User: The target is a DUF3828 domain-containing protein from Caenorhabditis brenneri.

Target sequence: MHLQLLALLTIFIGSSGASISSKEAMKIAEKFQEELDNAIHEHTSHKLPIITDDFVYEDCVKYGSPKYEQARFLWIFYKFAPARGVLEARVDKDHLIYKVSYGGDGNVEMTLIAQEDGSWKLEKALMYEC

Starting nanobody, numbered sequentially along the chain: QVQLQESGGGLVQAGGSLRLSCAASGTLSSNSEMGWYRQAPGKERELVASIFSDGITFYADSVKGRFTISRDNAKNTVYLQMNSLKPEDTAVYYCAVLTVYPPPGFRLRMYWGQGTQVTVSS

Modelled complex:
Amino acid sequence: MHLQLLALLTIFIGSSGASISSKEAMKIAEKFQEELDNAIHEHTSHKLPIITDDFVYEDCVKYGSPKYEQARFLWIFYKFAPARGVLEARVDKDHLIYKVSYGGDGNVEMTLIAQEDGSWKLEKALMYEC
Amino acid sequence: QVQLQESGGGLVQAGGSLRLSCAASGTLSSNSEMGWYRQAPGKERELVASIFSDGITFYADSVKGRFTISRDNAKNTVYLQMNSLKPEDTAVYYCAVLTVYPPPGFRLRMYWGQGTQVTVSS
Repeated sequence: MHLQLLALLTIFIGSSGASISSKEAMKIAEKFQEELDNAIHEHTSHKLPIITDDFVYEDCVKYGSPKYEQARFLWIFYKFAPARGVLEARVDKDHLIYKVSYGGDGNVEMTLIAQEDGSWKLEKALMYEC
Repeated sequence: QVQLQESGGGLVQAGGSLRLSCAASGTLSSNSEMGWYRQAPGKERELVASIFSDGITFYADSVKGRFTISRDNAKNTVYLQMNSLKPEDTAVYYCAVLTVYPPPGFRLRMYWGQGTQVTVSS
């Protein structure tokens, strides 16, 4: 809690909205997407440490509980990683929002949340063009 | 196309058991999730249990320990064993299949059965 607050303050100073370009956001998103694709491929099938506990996944078929949504996300994207490319990205305070393509209906909006140590975790994935 | 046929619903006393079956016809790939949803009068349809093609299962908290989902991939059939039934389990139960079609056309398709009534009397 205390350390998390200090890390968020540091991230805000380094990522204040007026100074973060879409080019910089793209670099962060591309790095995160590569890490996510690698993590999905490499032997983790139920839960990844780079995904938050309150993660939300939505596609054309609506929901269940957070645990179910993460499992469904990982099960689907295990088959289709790596992504074809990050399409656009932006930073909004402690959130980074980016769009990524896996081809076909696999266009996904990812929402990342900044961590106290300056890293990012996946908080939401939305398959917006089913 | 996938077509789903449910069976095994009915009337049962509280504490009793039922086994639901759902057979999928048509092409059901190894990229499928099969599951059961239920809808009680005046409520939204909710997930009861699901099973992925790799055998991983999920259950609603309200049914954990009482219900068991399983699948027979050779028969393209999903089962729901419902034990220790309660009046609160009364609902129409729907079989569902989510198929994931591989590239170049990443596609998700959800198929639904027509539903089977489960009624648990006190």

Reply: All structures and outcomes here come from computation, not from laboratory measurement.

User: What happens with Glu33 to Asp in the binder's CDR1 and Arg107 to Met in its CDR3?

Reply: Computed binding goes down sharply. In the parent, Glu33 hydrogen-bonds to target Tyr68 and forms a salt bridge with target Arg72, while Arg107 pairs with target Asp105. The shorter Asp may not reach as well, and Met has no charge, but the variant has no reliable pose to confirm either effect. The starting design remains the parent.

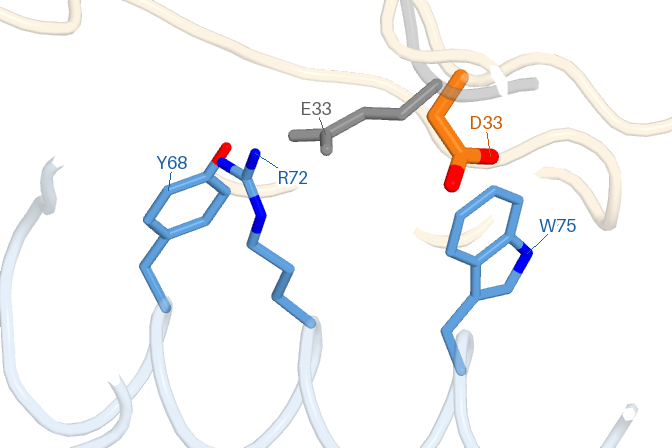
Glu33 to Asp is overlaid on the parent's pose near target Tyr68, Arg72 and Trp75, with the old side chain gray, the new orange and target residues blue. Here and below, any dashes link polar atoms that lie close in one sampled model; the text follows the consensus of the predictions, so the two can differ.

User: What about Phe52 to Thr in CDR2, with Val100 to Ile and Leu108 to Glu in CDR3?

Reply: Computed binding drops far below the parent's, and the binder cannot be placed with confidence. Phe52 and Val100 normally touch target Trp75, and Leu108 lies against target Asp59, Ile76 and Met127. Glutamate probably suits that acidic and hydrophobic neighborhood poorly.

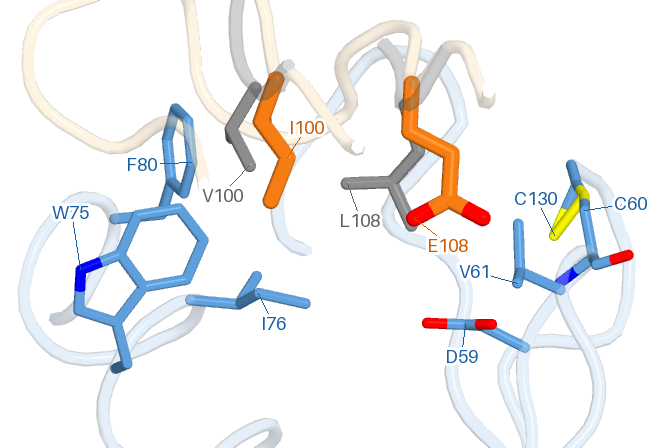
Leu108 to Glu and Val100 to Ile are overlaid on the parent's pose near target Asp59, Trp75, Ile76 and Phe80.

User: And Phe106 to Leu with Arg107 to Lys, both in CDR3?

Reply: Computed binding goes up, and this variant becomes the parent. Leu106 keeps the ring's contacts with target Phe80, Tyr102 and Met127, gives up others, and adds a hydrogen bond between its backbone and that of target Asp105. Lys107 preserves the salt bridge to that aspartate, and binder Asp54 gains a hydrogen bond to target Trp75. The loop may settle better, though neither substitution can be credited alone.

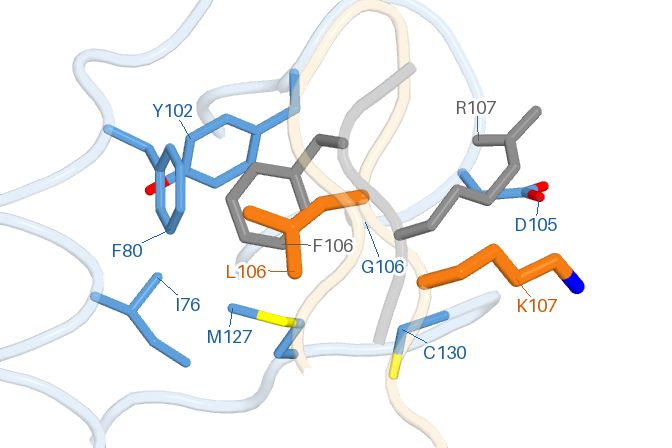
Phe106 to Leu and Arg107 to Lys appear with target Phe80, Tyr102, Asp105 and Met127.

User: How do Phe52 to Trp and, in CDR3, Met110 to Ser fare?

Reply: They send computed binding down steeply. The parent's Phe52 rests on target Arg72 and Trp75, where a larger ring might crowd, and Ser removes a hydrophobic side chain at 110. With no dependable pose, both explanations are tentative.

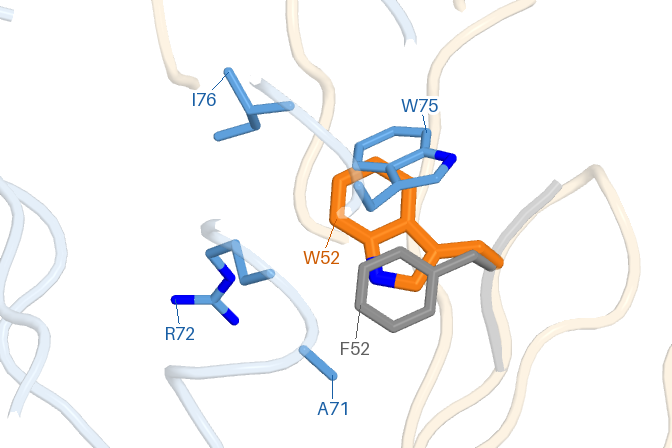
Phe52 to Trp is overlaid on the parent's pose near target Arg72 and Trp75.

User: What of Phe58 to His and Tyr59 to Phe in CDR2, plus Pro104 to Leu in CDR3?

Reply: There is a large fall in computed binding, and the pose is uncertain. Binder Tyr59 and Pro104 have little contact in the parent, whereas Phe58 sits against target Lys67 and Tyr68. That makes the smaller, more polar His a plausible cause.

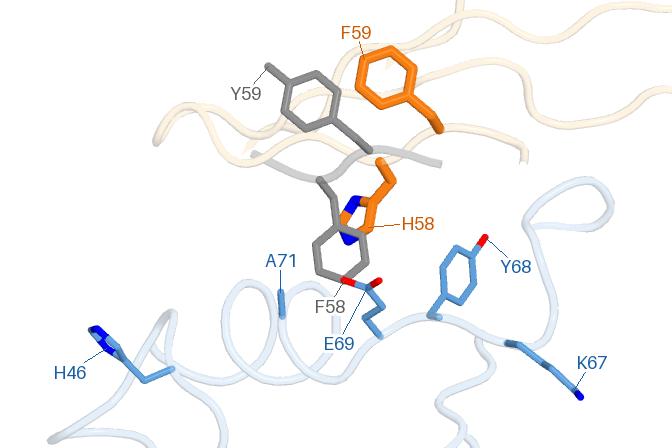
Phe58 to His and Tyr59 to Phe appear with target His46, Lys67 and Tyr68.

User: What follows from Phe52 to Leu, with Leu98 to Tyr and Leu108 to Asn in CDR3?

Reply: Computed binding goes down a long way, with no convincing complex. Leu98 normally touches target Val61 and Arg72, and Leu108 lies among target Asp59, Val61, Met127 and Cys130. Tyr may be too bulky and Asn too polar for these places, while the share of Leu52 is unknown.

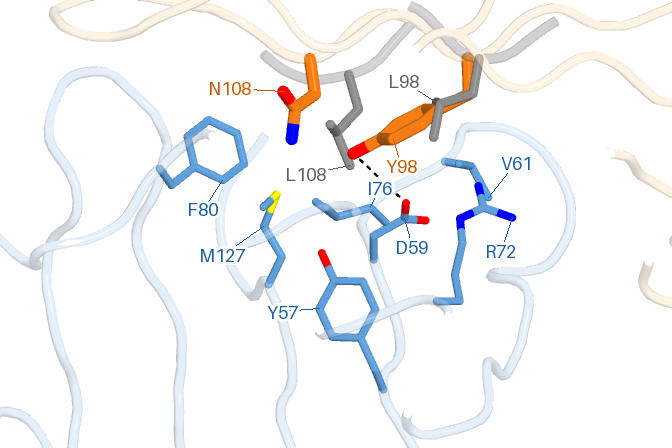
Leu98 to Tyr and Leu108 to Asn appear with target Asp59, Val61, Arg72 and Met127.

User: And Asn31 to Glu in CDR1, with Gly105 to Tyr and Leu106 to Glu in CDR3?

Reply: Computed binding goes down. Glu31 gains a salt bridge with target Lys79, but Tyr105 loses glycine's backbone hydrogen bond to target Tyr102. Glu106 leaves the target's Phe80, Tyr102 and Met127 for its Gly103. The losses in CDR3 seem to outweigh the new charge pair.

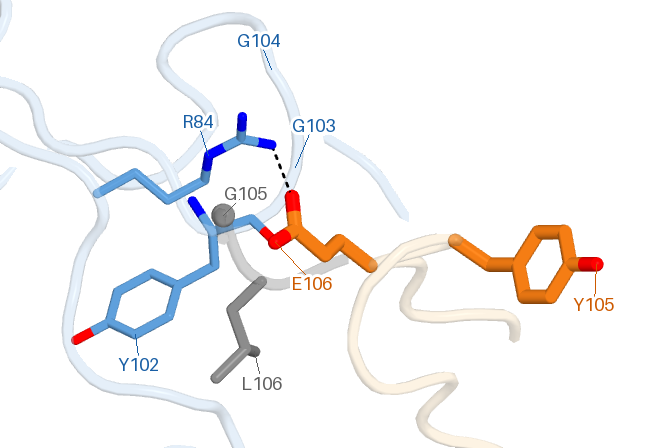
Leu106 to Glu and Gly105 to Tyr appear near target Tyr102 and Gly103, with the parent overlaid on the variant's pose.

User: What about Ser32 to Ile in CDR1 with Leu108 to Lys?

Reply: Computed binding falls heavily, and no trustworthy pose emerges. Ser32 only grazes target Trp75, while Leu108 has hydrophobic contacts and a backbone hydrogen bond to target Cys130. Lysine might pair with target Asp59, but its charge probably fits badly beside target Val61 and Met127.

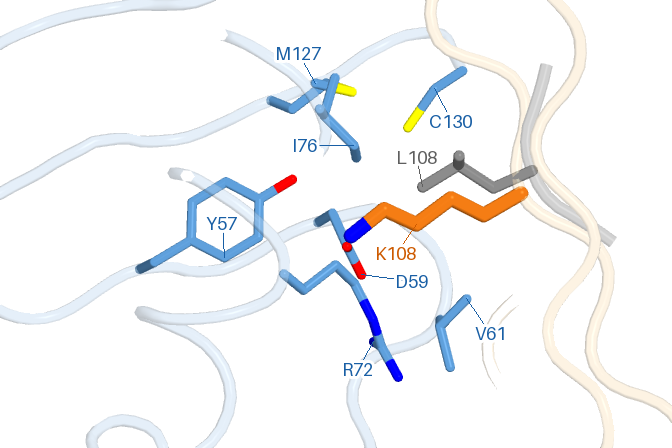
Leu108 to Lys is overlaid on the parent's pose near target Asp59, Val61 and Met127.

User: How about Phe58 to Trp, Pro104 to Ser and Gly105 to Tyr?

Reply: This takes computed binding down sharply. Trp may be too large for Phe58's place on target Lys67 and Tyr68, and Tyr may restrict the backbone through which Gly105 bonds to target Tyr102. The modelled complex is too uncertain to tell.

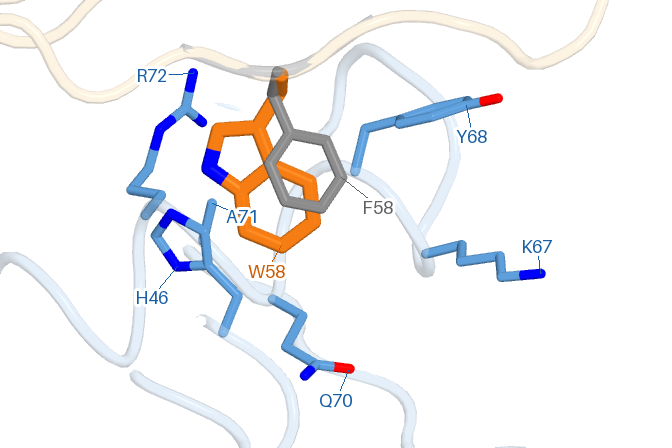
Phe58 to Trp is overlaid on the parent's pose near target His46, Lys67 and Tyr68.

User: What does Ser32 to Asn do alongside Pro102 to Arg and Pro103 to Ala in CDR3?

Reply: Computed binding goes up, so all three are carried forward. Arg102 keeps proline's contact with target Phe80 and adds a hydrogen bond to its backbone, despite the like charge of target Arg84 nearby. Ala103 loses steady contact, and Asn32 remains peripheral. Binder Leu106 now bonds through its backbone to target Asn107 instead of Asp105, which suggests that removing the prolines lets the loop rearrange.

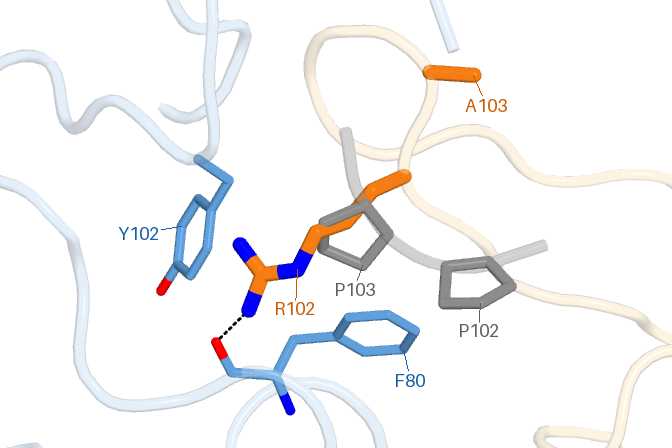
Pro102 to Arg and Pro103 to Ala appear with target Phe80 and Tyr102.

User: And Phe52 to Pro, with Tyr101 to Arg and Pro104 to Ser in CDR3?

Reply: Computed binding rises, making this the parent. Pro52 keeps contact with target Trp75 but not Arg72, while binder positions 101 and 104 still only brush the target. Binder Asp54 gains a backbone hydrogen bond to target Trp75, Ile56 reaches target Thr44, and Asn31 bonds to target Lys79. Proline may shape CDR2 favorably, though its effect is not isolated.

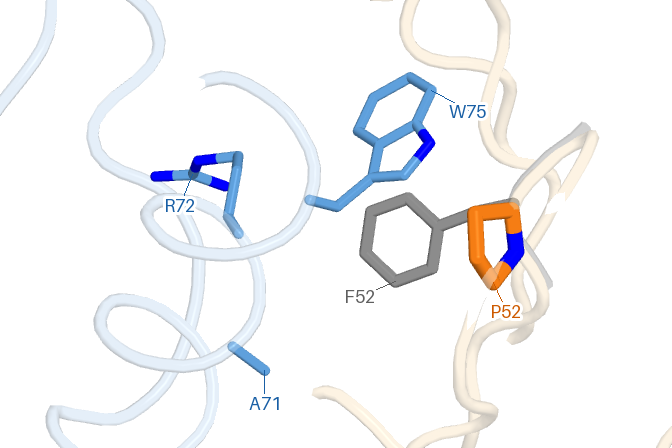
Phe52 to Pro appears with target Ala71, Arg72 and Trp75.

User: What about Ser50 to Gly in CDR2, Gly105 to Lys and Leu106 to Val?

Reply: Computed binding goes down by a wide margin. Gly50 loses serine's contact with target Tyr68, and the shorter Val106 holds target Phe80 and Met127 but loses Tyr102 and the bond to Asn107. A new salt bridge from Lys105 to target Glu129 apparently cannot compensate.

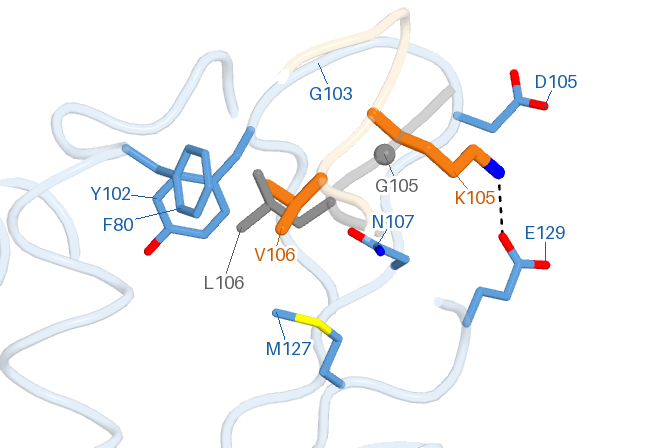
Leu106 to Val and Gly105 to Lys appear with target Phe80, Tyr102, Met127 and Glu129.

User: How do Leu98 to Phe and Lys107 to Leu fare?

Reply: Computed binding drops steeply. Phe98 extends beyond target Arg72 to Val61, Trp75 and Ile76, but Leu107 loses lysine's hydrogen bond to the backbone of target Glu129 and its contact with Cys130. Binder Leu106 also parts from target Tyr102 and Asn107, so either substitution may be displacing the loop.

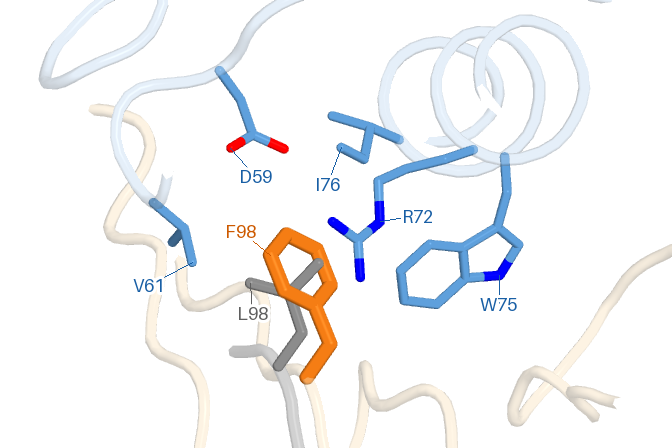
Leu98 to Phe appears with target Val61, Arg72, Trp75 and Ile76.

User: And Phe58 to Pro with Arg102 to Phe?

Reply: The pair brings computed binding down greatly. Phe58 spans target His46, Lys67, Tyr68 and Ala71, of which Pro retains only Tyr68. Phe102 rests on target Lys79 and Phe80, but its ring cannot replace arginine's hydrogen bonds to the backbone of target Ala81 and Tyr102.

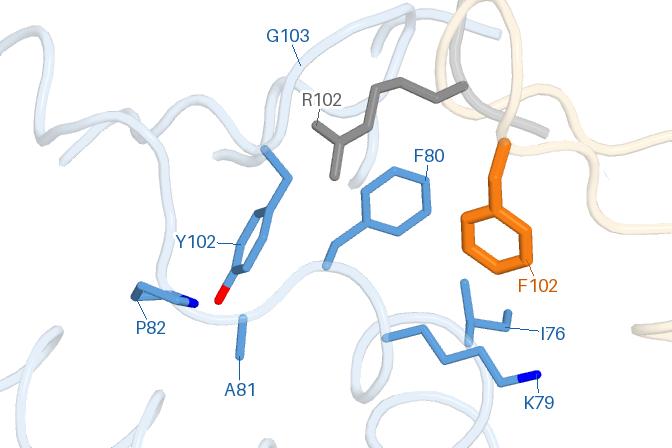
Arg102 to Phe appears with target Lys79, Phe80, Ala81 and Tyr102.

User: What of Glu33 to Asp, Arg102 to Ala and Lys107 to Arg?

Reply: Computed binding ends up far lower. Asp33 still touches target Trp75 but loses Tyr68, consistent with its shorter reach. Ala102 stays against target Phe80 without arginine's hydrogen bonds, and Arg107 loses the bond to target Glu129. Each position thus gives up a polar contact.

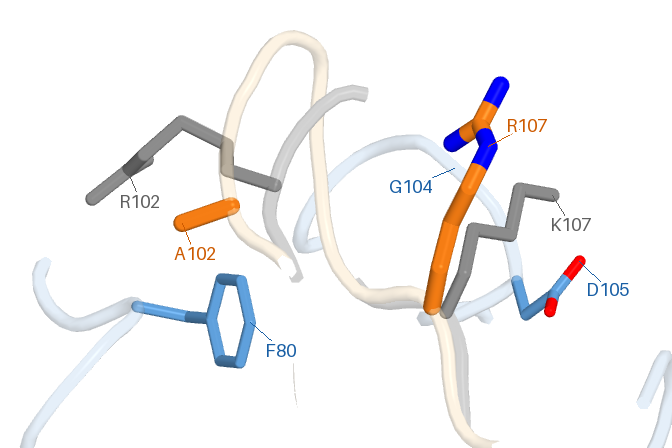
Arg102 to Ala and Lys107 to Arg appear near target Phe80 and Asp105, with the parent overlaid on the variant's pose.

User: What happens with Glu33 to Val and Arg102 to Met?

Reply: Computed binding goes down sharply, and the binder's placement is unresolved. Val cannot supply Glu33's hydrogen bond to target Tyr68, nor Met those of Arg102 to the target backbone, which may explain the decline.

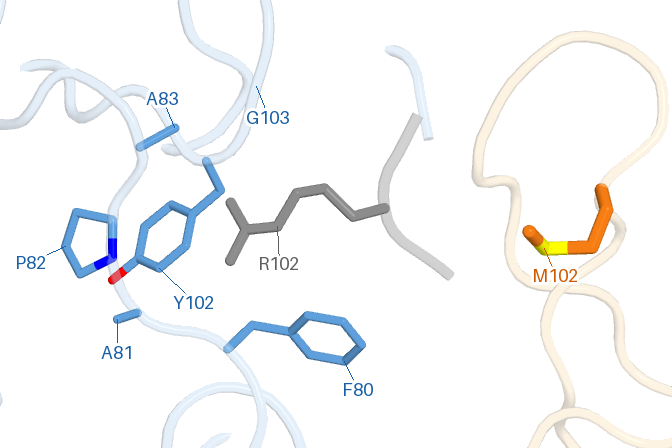
Arg102 to Met is overlaid on the parent's pose near target Phe80, Ala81 and Tyr102.

User: Which design is best overall?

Reply: It is the variant combining Ser32 to Asn, Phe52 to Pro, Tyr101 to Arg, Pro102 to Arg, Pro103 to Ala, Pro104 to Ser, Phe106 to Leu and Arg107 to Lys. Its computed binding is far above the starting design's, and its interface is confidently predicted.

Its sequence: QVQLQESGGGLVQAGGSLRLSCAASGTLSSNNEMGWYRQAPGKERELVASIPSDGITFYADSVKGRFTISRDNAKNTVYLQMNSLKPEDTAVYYCAVLTVRRASGLKLRMYWGQGTQVTVSS

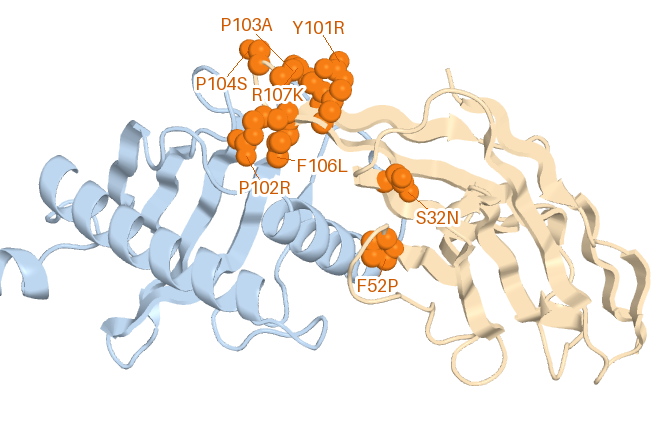
The whole complex shows the target in pale blue and the binder in pale orange, with side chains that differ from the start as orange spheres.

User: What does this target want from a binder?

Reply: Substitutions always come in groups here, so individual preferences are inferred. In CDR3, the predictions favor medium-sized hydrophobic side chains: Leu106 against target Phe80, Tyr102 and Met127, Leu108 against target Val61 and Met127, and Val100 against target Trp75 and Ile76. They also favor long hydrogen-bond donors, Arg102 and Lys107, that reach the target's backbone.

Along the target's helical surface, they favor Glu33 bonding to target Tyr68, the ring of Phe58 beside it, and Pro52 on target Trp75, with Asn31 and Asp54 as polar partners for target Lys79.

The predictions disfavor variants with polar or charged residues at binder position 108, Glu or Val at 106, aromatic rings at 98, shorter side chains at 33, or replacements for Phe58 and Arg102. They also argue against gaining a salt bridge at the cost of hydrophobic packing and backbone hydrogen bonds.